# A minibinder against a PLAT domain-containing protein

Target, a PLAT domain-containing protein: MALHELTLDKLQHFTLLATTTITATGDQAAVDLAGYEGDVQIILSGTAAGAGADLTFRIEESDASGGTYTAATGGGFTVLGNAAYKEVITLNSNDLKRYIRLSCTAETGTASSSVTCFGFGLKKYG

Starting binder, 65 residues: DFDDKNYRIFPMKNVVVAIAEDGSFVVISRKTGKIVSHVNLDEENAKKLRAFLEKKAKEAIEEDQ

Computed backbone of the complex, before any changes:
């Protein structure tokens, strides 16, 4: 299948966190998943957090962009510690609420990591 | 042709995604021609992402026909 022949208008890239130094807990801007169907795949990448340091990230979800967010089922990443970190998770957009965000829920040991988080999915509607 | 690697290219509406089996992963804006994201995934995660994008690209093509 030759990609240069087709534009795949329904295949979408979305950013949950543009490359940013993370040193503390906090929540990132929401991404609107309206119109997505089937699985989305989300990639978290980060540099080592430091000796004796940890950061914990998860995908959170909400029915409203400015609403209350809760952990998305299956959206937890393993702990980002003292090694370069890359993890890919798969979530089903049919099981998610409309809005998702990346959240750092725990920090220990004066962590510092250059973190990037993005995803892909098929946006059938919209 | 970026660096003589074999890239799988996924041309989307506003970006082009290029991913190689060794984990090189690049998102390029179609509008500006500039790199929006550049990440080096390990081999295992690169294979997962490539397989996912291949599956979704096939689904998108089949729905357009």
């Amino acid at each position: 299948m030759a990609l240069h022949e087709l534009t795949l208008d329904k295949l979408q890239h979305f950013t949950l966190l543009a490359t940013t130094t993370i040193t503390a807990t906090g929540d990132q801007a929401a991404v609107d998943l309206a119109g997505y169907e089937g699985d989305v795949q989300i990639i978290l990448s980060g540099t080592a957090a430091g000796a004796g340091a940890d950061l914990t990230f998860r995908i959170e979800e909400s029915d409203a962009s400015g609403g209350t967010y809760t952990a998305a089922t299956g959206g937890g990443f393993t702990v980002l510690g003292n090694a370069a970190y890359k993890e890919v998770i798969t979530l089903n957009s049919n099981d998610l609420k409309r809005y998702i965000r990346l959240s750092c829920t725990a920090e220990t040991g004066t962590a510092s990591s250059s973190v990037t988080c993005f995803g892909f999915g098929l946006k059938k509607y919209g | 042709d970026f660096d003589d690697k074999n890239y799988r290219i996924f041309p989307m509406k506003n970006v082009v995604v290029a991913i190689a089996e060794d984990g090189s992963f690049v998102v390029i804006s179609r509008k500006t021609g500039k790199i929006v994201s550049h990440v080096n995934l390990d081999e295992e995660n690169a294979k997962k992402l490539r397989a996912f994008l291949e599956k979704k690209a096939k689904e998108a093509i089949e729905e357009d026909q």

The site is a face of the target's β-strands bearing the hydrophobic Leu11, Ile43, Val88, Phe118 and Phe120, bordered by loops carrying Leu8, Asp9, Lys10 and Lys124. The binder covers it with a four-stranded sheet and a helix. All structures here are computed models, and every outcome is a prediction drawn from them, not a measurement.

## Around target Leu11 and Phe120

Round 1 tests F25Y/L53K. Binder Phe25, on strand 3, rests on target Phe118 and Phe120, while helix residue Leu53 meets target Leu11 and Phe120. Introducing the pair sharply decreases predicted affinity, and no reliable pose emerges. Burying a hydroxyl or a charge against hydrophobic groups is probably costly, though the two effects cannot be separated.

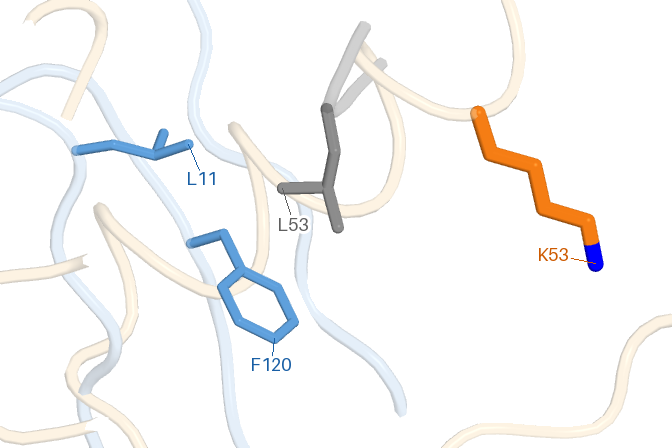
L53K overlaid on the earlier pose near target Leu11 and Phe120, with the old side chain gray, the new one orange and target residues blue. Throughout, dashed lines are the polar contacts of just the one model drawn; a bond that most other predictions lack is treated as absent in the text.

Round 2 tries M12E/K48E. The binder's loop residue Met12 touches target Leu11, Gln12 and Phe120, and Lys48 on its helix lies against target Val88. Computationally, the variant binds far less favorably than the current lead, still the starting design. Its placement is uncertain; either carboxylate may be poorly suited to these largely nonpolar partners.

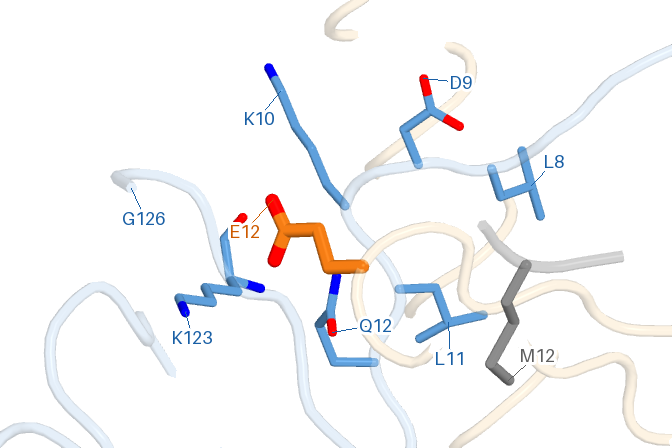
M12E overlaid on the earlier pose beside target residues Leu8 to Gln12.

## The rim near the target's termini

Round 3 makes K55H/A60S at helix positions that only graze target Asp39 and Leu122, respectively. Compared with the current lead, the variant shows essentially no change in predicted affinity. His55 finds no stable partner, Ser60 brushes target Lys10 and Leu122, and binder Phe10 and Ala57 gain contact with target Leu8. These additions seem too small to matter here, and the pair is dropped.

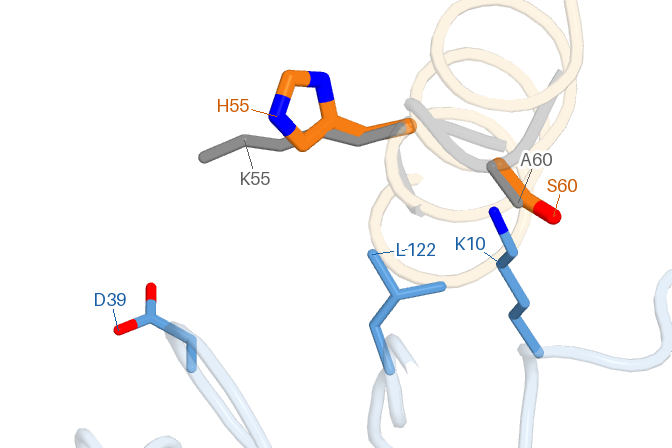
K55H/A60S with target Lys10, Asp39 and Leu122.

Round 4 places R8F on strand 1, where the arginine has no lasting target contact. The mutation leaves predicted affinity about the same and is not kept. The new ring reaches target Met1 and Ala2, and binder Pro11 meets target Thr7, but packing against a possibly mobile chain end may be worth little.

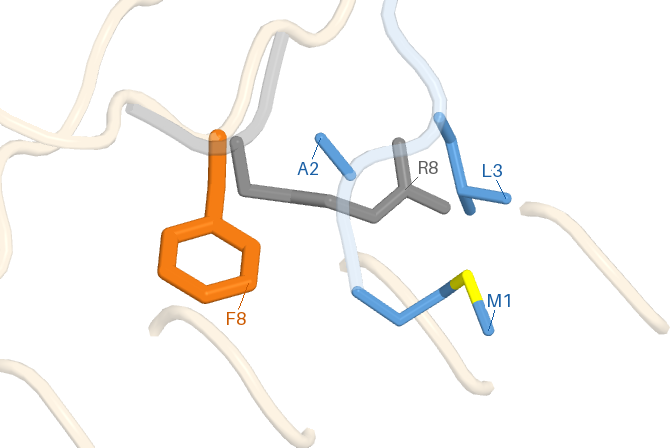
R8F with target Met1, Ala2 and Leu3.

## The helix face and neighboring strands

Round 5 tests F52L. This ring on the binder's helix spans target Asp39, Val40, Gln41 and Phe120. The variant is computed to bind less favorably than the current lead. No dependable pose results, but leucine plausibly cannot cover the surface that a broad aromatic ring does.

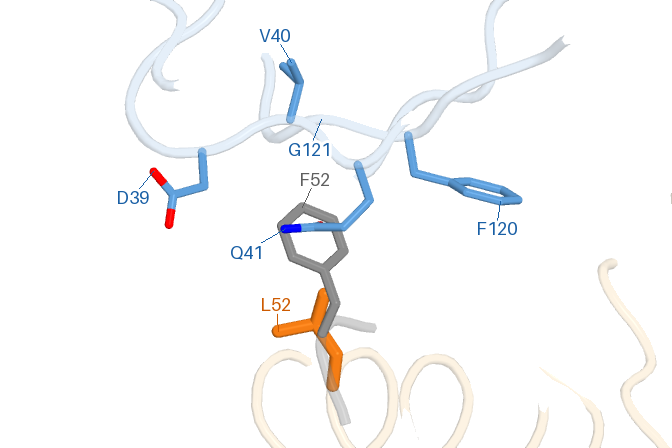
F52L with target Asp39, Val40, Gln41 and Phe120.

Round 6 makes L49I one turn away, where the leucine touches target Ile43 and Phe120. Modelled affinity shows no real change from the current lead, which stays. Isoleucine retains both partners and adds target Val88, suggesting that the position tolerates another shape of similar size.

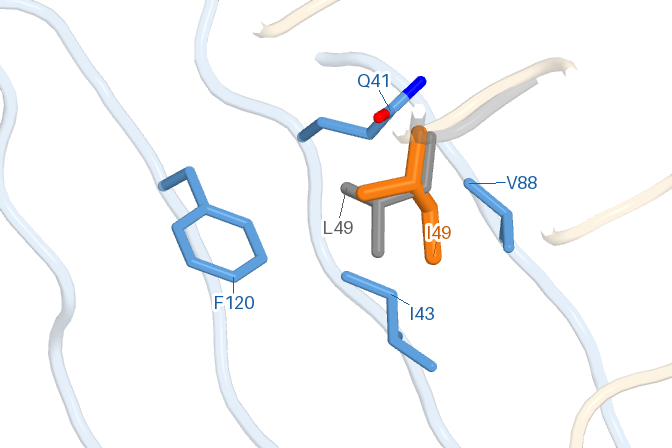
L49I with target Ile43, Val88 and Phe120.

Round 7 tries D64M near the helix end, where the aspartate forms a salt bridge with target Lys10. Introducing it leaves predicted affinity roughly unchanged, and it is set aside. Methionine lies against target Leu6 instead, perhaps trading one modest interaction for another.

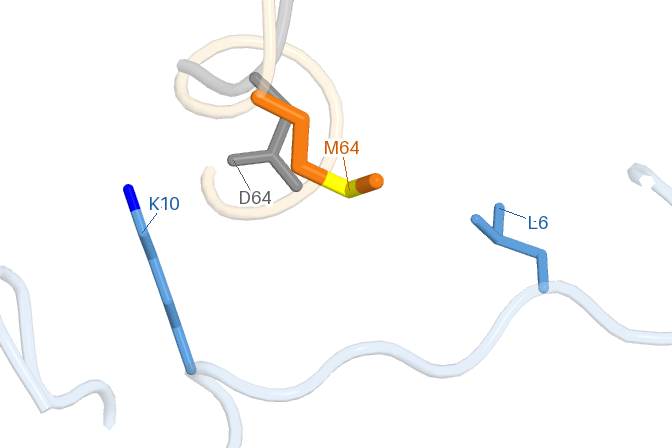
D64M with target Leu6 and Lys10.

Round 8 tests I9W, at a strand 1 position with no persistent target contact. Computationally, the variant binds comparably to the current lead and is not retained. Tryptophan also finds no steady partner, so its bulk apparently goes unused.

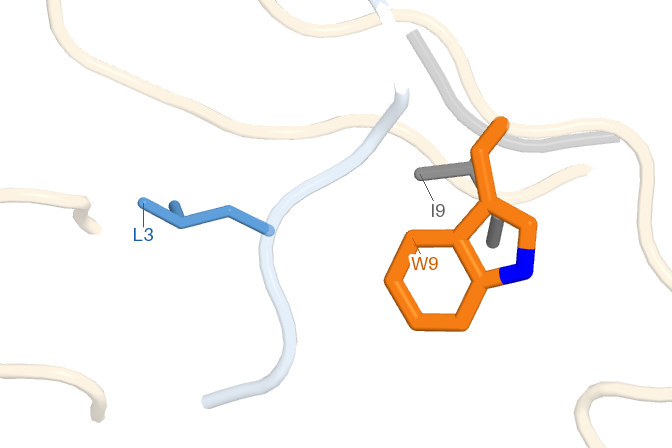
I9W with target Leu3.

Round 9 combines F25L/A60S. Binder Phe25 sits on target Phe118 and Phe120, and Ala60 skims target Leu122. Relative to the current lead, the variant shows a large gain in predicted affinity and takes its place. Leu25 contacts only target Phe118, while Ser60 lightly touches target Leu8 through Leu11 and Leu122. Binder Phe10 and Ala57 gain target Leu8, and binder Leu41 gains target Val88.

A smaller side chain at 25 may let the surfaces settle together. A60S made little difference alongside K55H, which points toward F25L, but neither mutation is tested alone, so the credit belongs to the pair.

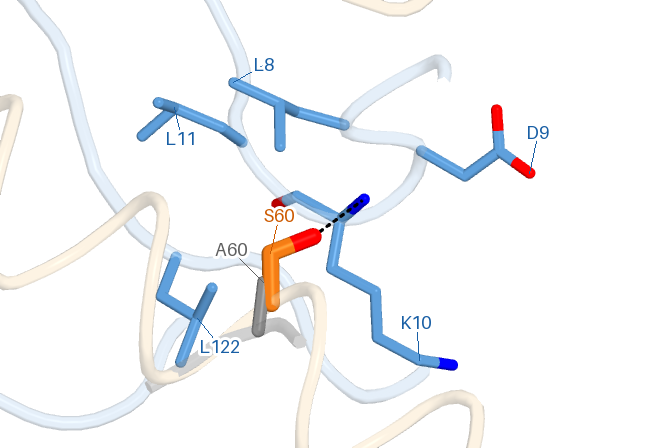
A60S with target Leu8, Asp9, Lys10, Leu11 and Leu122.

Round 10 tests K48T/L49Y. Binder Lys48 lies on target Val88 and hydrogen-bonds to its backbone; Leu49 meets target Gln41, Ile43 and Phe120. Introducing both greatly decreases predicted affinity, leaving no trustworthy pose. Threonine may be too short to replace lysine, or tyrosine too large for its space, or both.

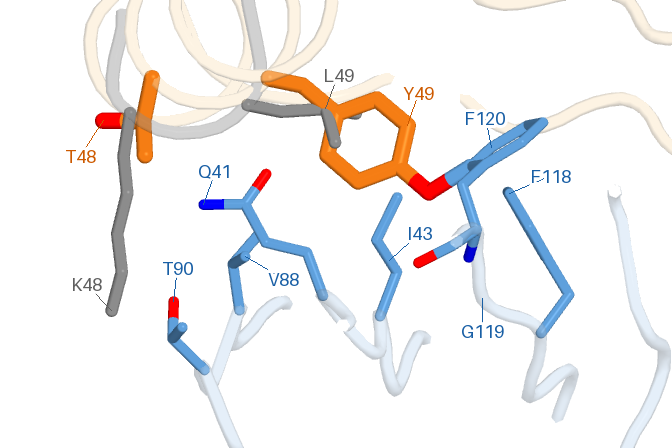
K48T/L49Y with target Gln41, Ile43, Val88 and Phe120.

## The binder's loops

Round 11 makes D3Y in the N-terminal loop, which has no regular contact with the target at this position. The variant is computed to bind much like the current lead and is dropped. Tyrosine likewise engages nothing, probably being too far away.

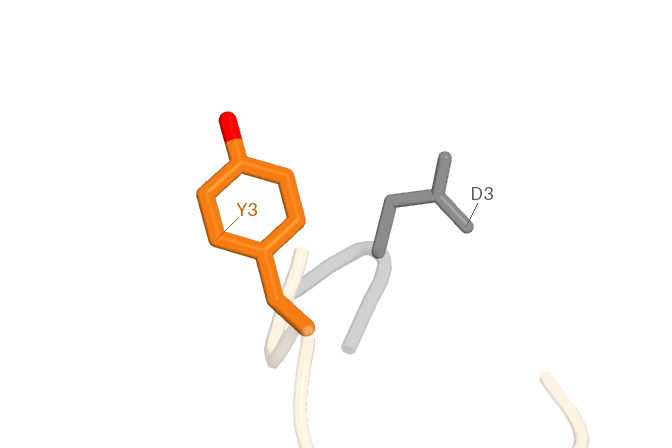
D3Y with the old binder overlaid on the new pose and no target residue close enough to draw.

Round 12 tests M12V alone, where the methionine contacts target Leu11 and Phe120. Against the current lead, the variant shows a large loss of predicted affinity. Valine touches target Leu11 and Gln12 but misses Phe120. Binder Lys13 gains backbone hydrogen bonds to target Leu8 and Leu11, and binder Val27 meets target Phe118, yet the helix loses contacts with target Leu8 and Lys10. Taken with round 2, this suggests that position 12 needs both length and nonpolar character.

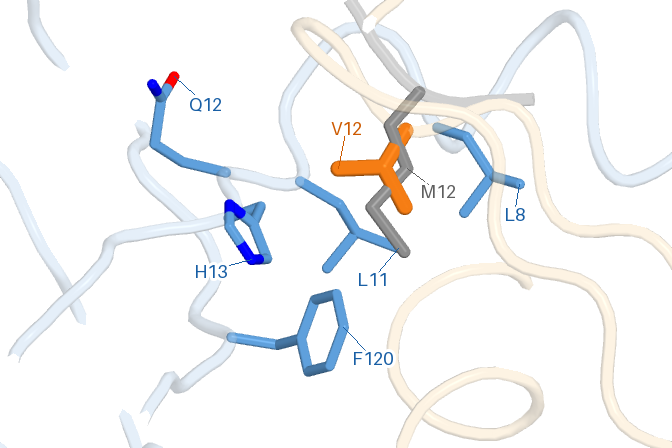
M12V with target Leu11, Gln12 and Phe120.

## Along the helix and at the binder's termini

Round 13 tries E63L near the helix's C-terminus. The glutamate lies against target Lys10 and Lys124, forming a salt bridge with the latter. Introducing leucine increases predicted affinity, and the variant becomes the current lead. Leu63 keeps both lysine contacts. Binder Glu59 now meets target Leu122, Ser60 presses on target Lys10, and Asp64 regains its salt bridge to that lysine. Leucine probably suits the lysines' hydrocarbon stems and favors a helix, outweighing the lost ion pair.

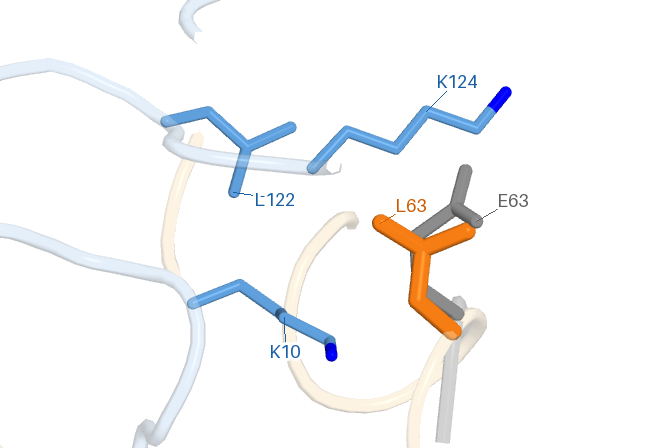
E63L with target Lys10, Leu122 and Lys124.

Round 14 tests L49N, replacing a leucine that rests on target Ile43 and Phe120. Computationally, the variant binds about as well as the current lead, which is retained. Asn49 hydrogen-bonds to target Gln41. Binder Lys48 exchanges its bond to the target's Val88 backbone for a backbone hydrogen bond with Gln41, and binder Asn45 bonds to the target's Lys86 backbone. These polar contacts may offset the lost packing, so size could matter more than hydrophobicity at 49.

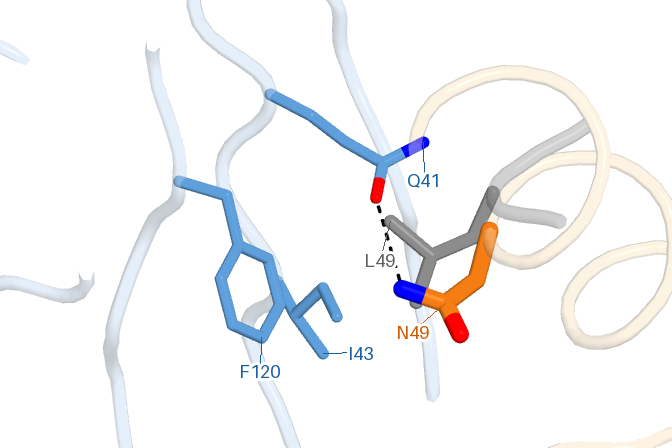
L49N with target Gln41, Ile43 and Phe120.

Round 15 makes N45Q early in the helix, where the asparagine touches target Val88. Compared with the current lead, the variant shows a gain in predicted affinity and is carried forward. Gln45 contacts target Lys86 and Val88 and hydrogen-bonds to the Lys86 backbone. Binder Val27 gains target Phe118, while Ser60 loses target Leu8. Asparagine makes the same hydrogen bond in some models, so the extra methylene may help by allowing bonding and fuller packing together.

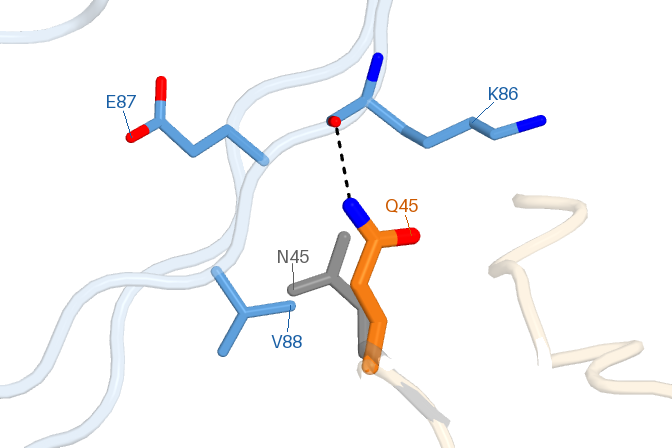
N45Q with target Lys86, Glu87 and Val88.

Round 16 tries K55R, at a helix position now lacking any consistent target contact. Introducing it leaves predicted affinity essentially unchanged, and it is not adopted. Arginine does form a salt bridge with target Asp39, but competition from water may cancel the benefit.

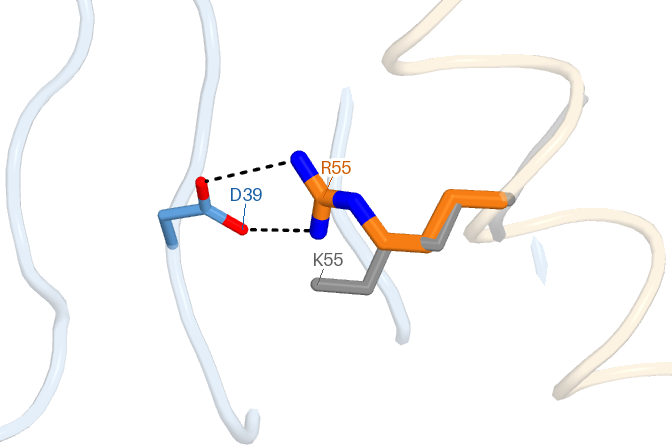
K55R with target Asp39.

Round 17 revisits D3Y, with binder Asp3 still clear of the target. The variant is again computed to bind comparably to the current lead and is left out. Tyrosine remains without a steady partner, consistent with a position outside the interface.

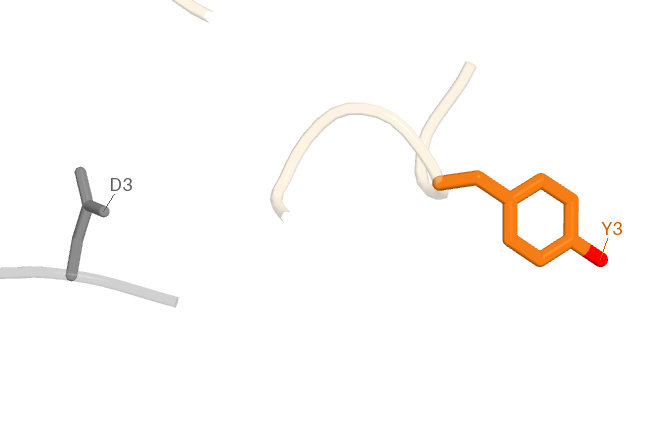
D3Y with the old binder laid over the new pose and no target residue near enough to show.

## The assembled interface

The best design carries F25L/N45Q/A60S/E63L and is predicted to bind far better than the start, with a confidently modelled interface. In it, binder Ser60 hydrogen-bonds to the backbone of target Asp9 and Lys10.

Final binder: DFDDKNYRIFPMKNVVVAIAEDGSLVVISRKTGKIVSHVNLDEEQAKKLRAFLEKKAKESIELDQ

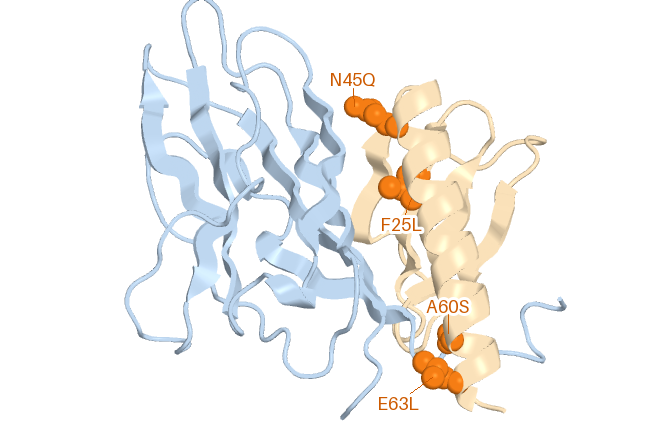
The final complex, with the target pale blue, the binder pale orange and side chains that differ from the start as orange spheres.

The predictions favor a fitted hydrophobic cover over target Leu11, Phe118 and Phe120: long, nonpolar methionine at binder position 12, an aromatic ring at 52, and leucines at 25 and 53, though the last two are judged only from paired mutations. Position 49 accepts medium-sized leucine, isoleucine or asparagine. At the edges, the models favor glutamine at 45 and lysine at 48 against the target's Lys86–Val88 strand, serine at 60 in company with Leu25, and leucine at 63 against target Lys10 and Lys124.

They argue against shortening Met12 or Phe52, and, less directly, against putting charge into the hydrophobic center, replacing Lys48 or placing tyrosine at 25 or 49. Aromatics at binder positions 3, 8 and 9 and an added salt bridge at 55 bring no predicted benefit.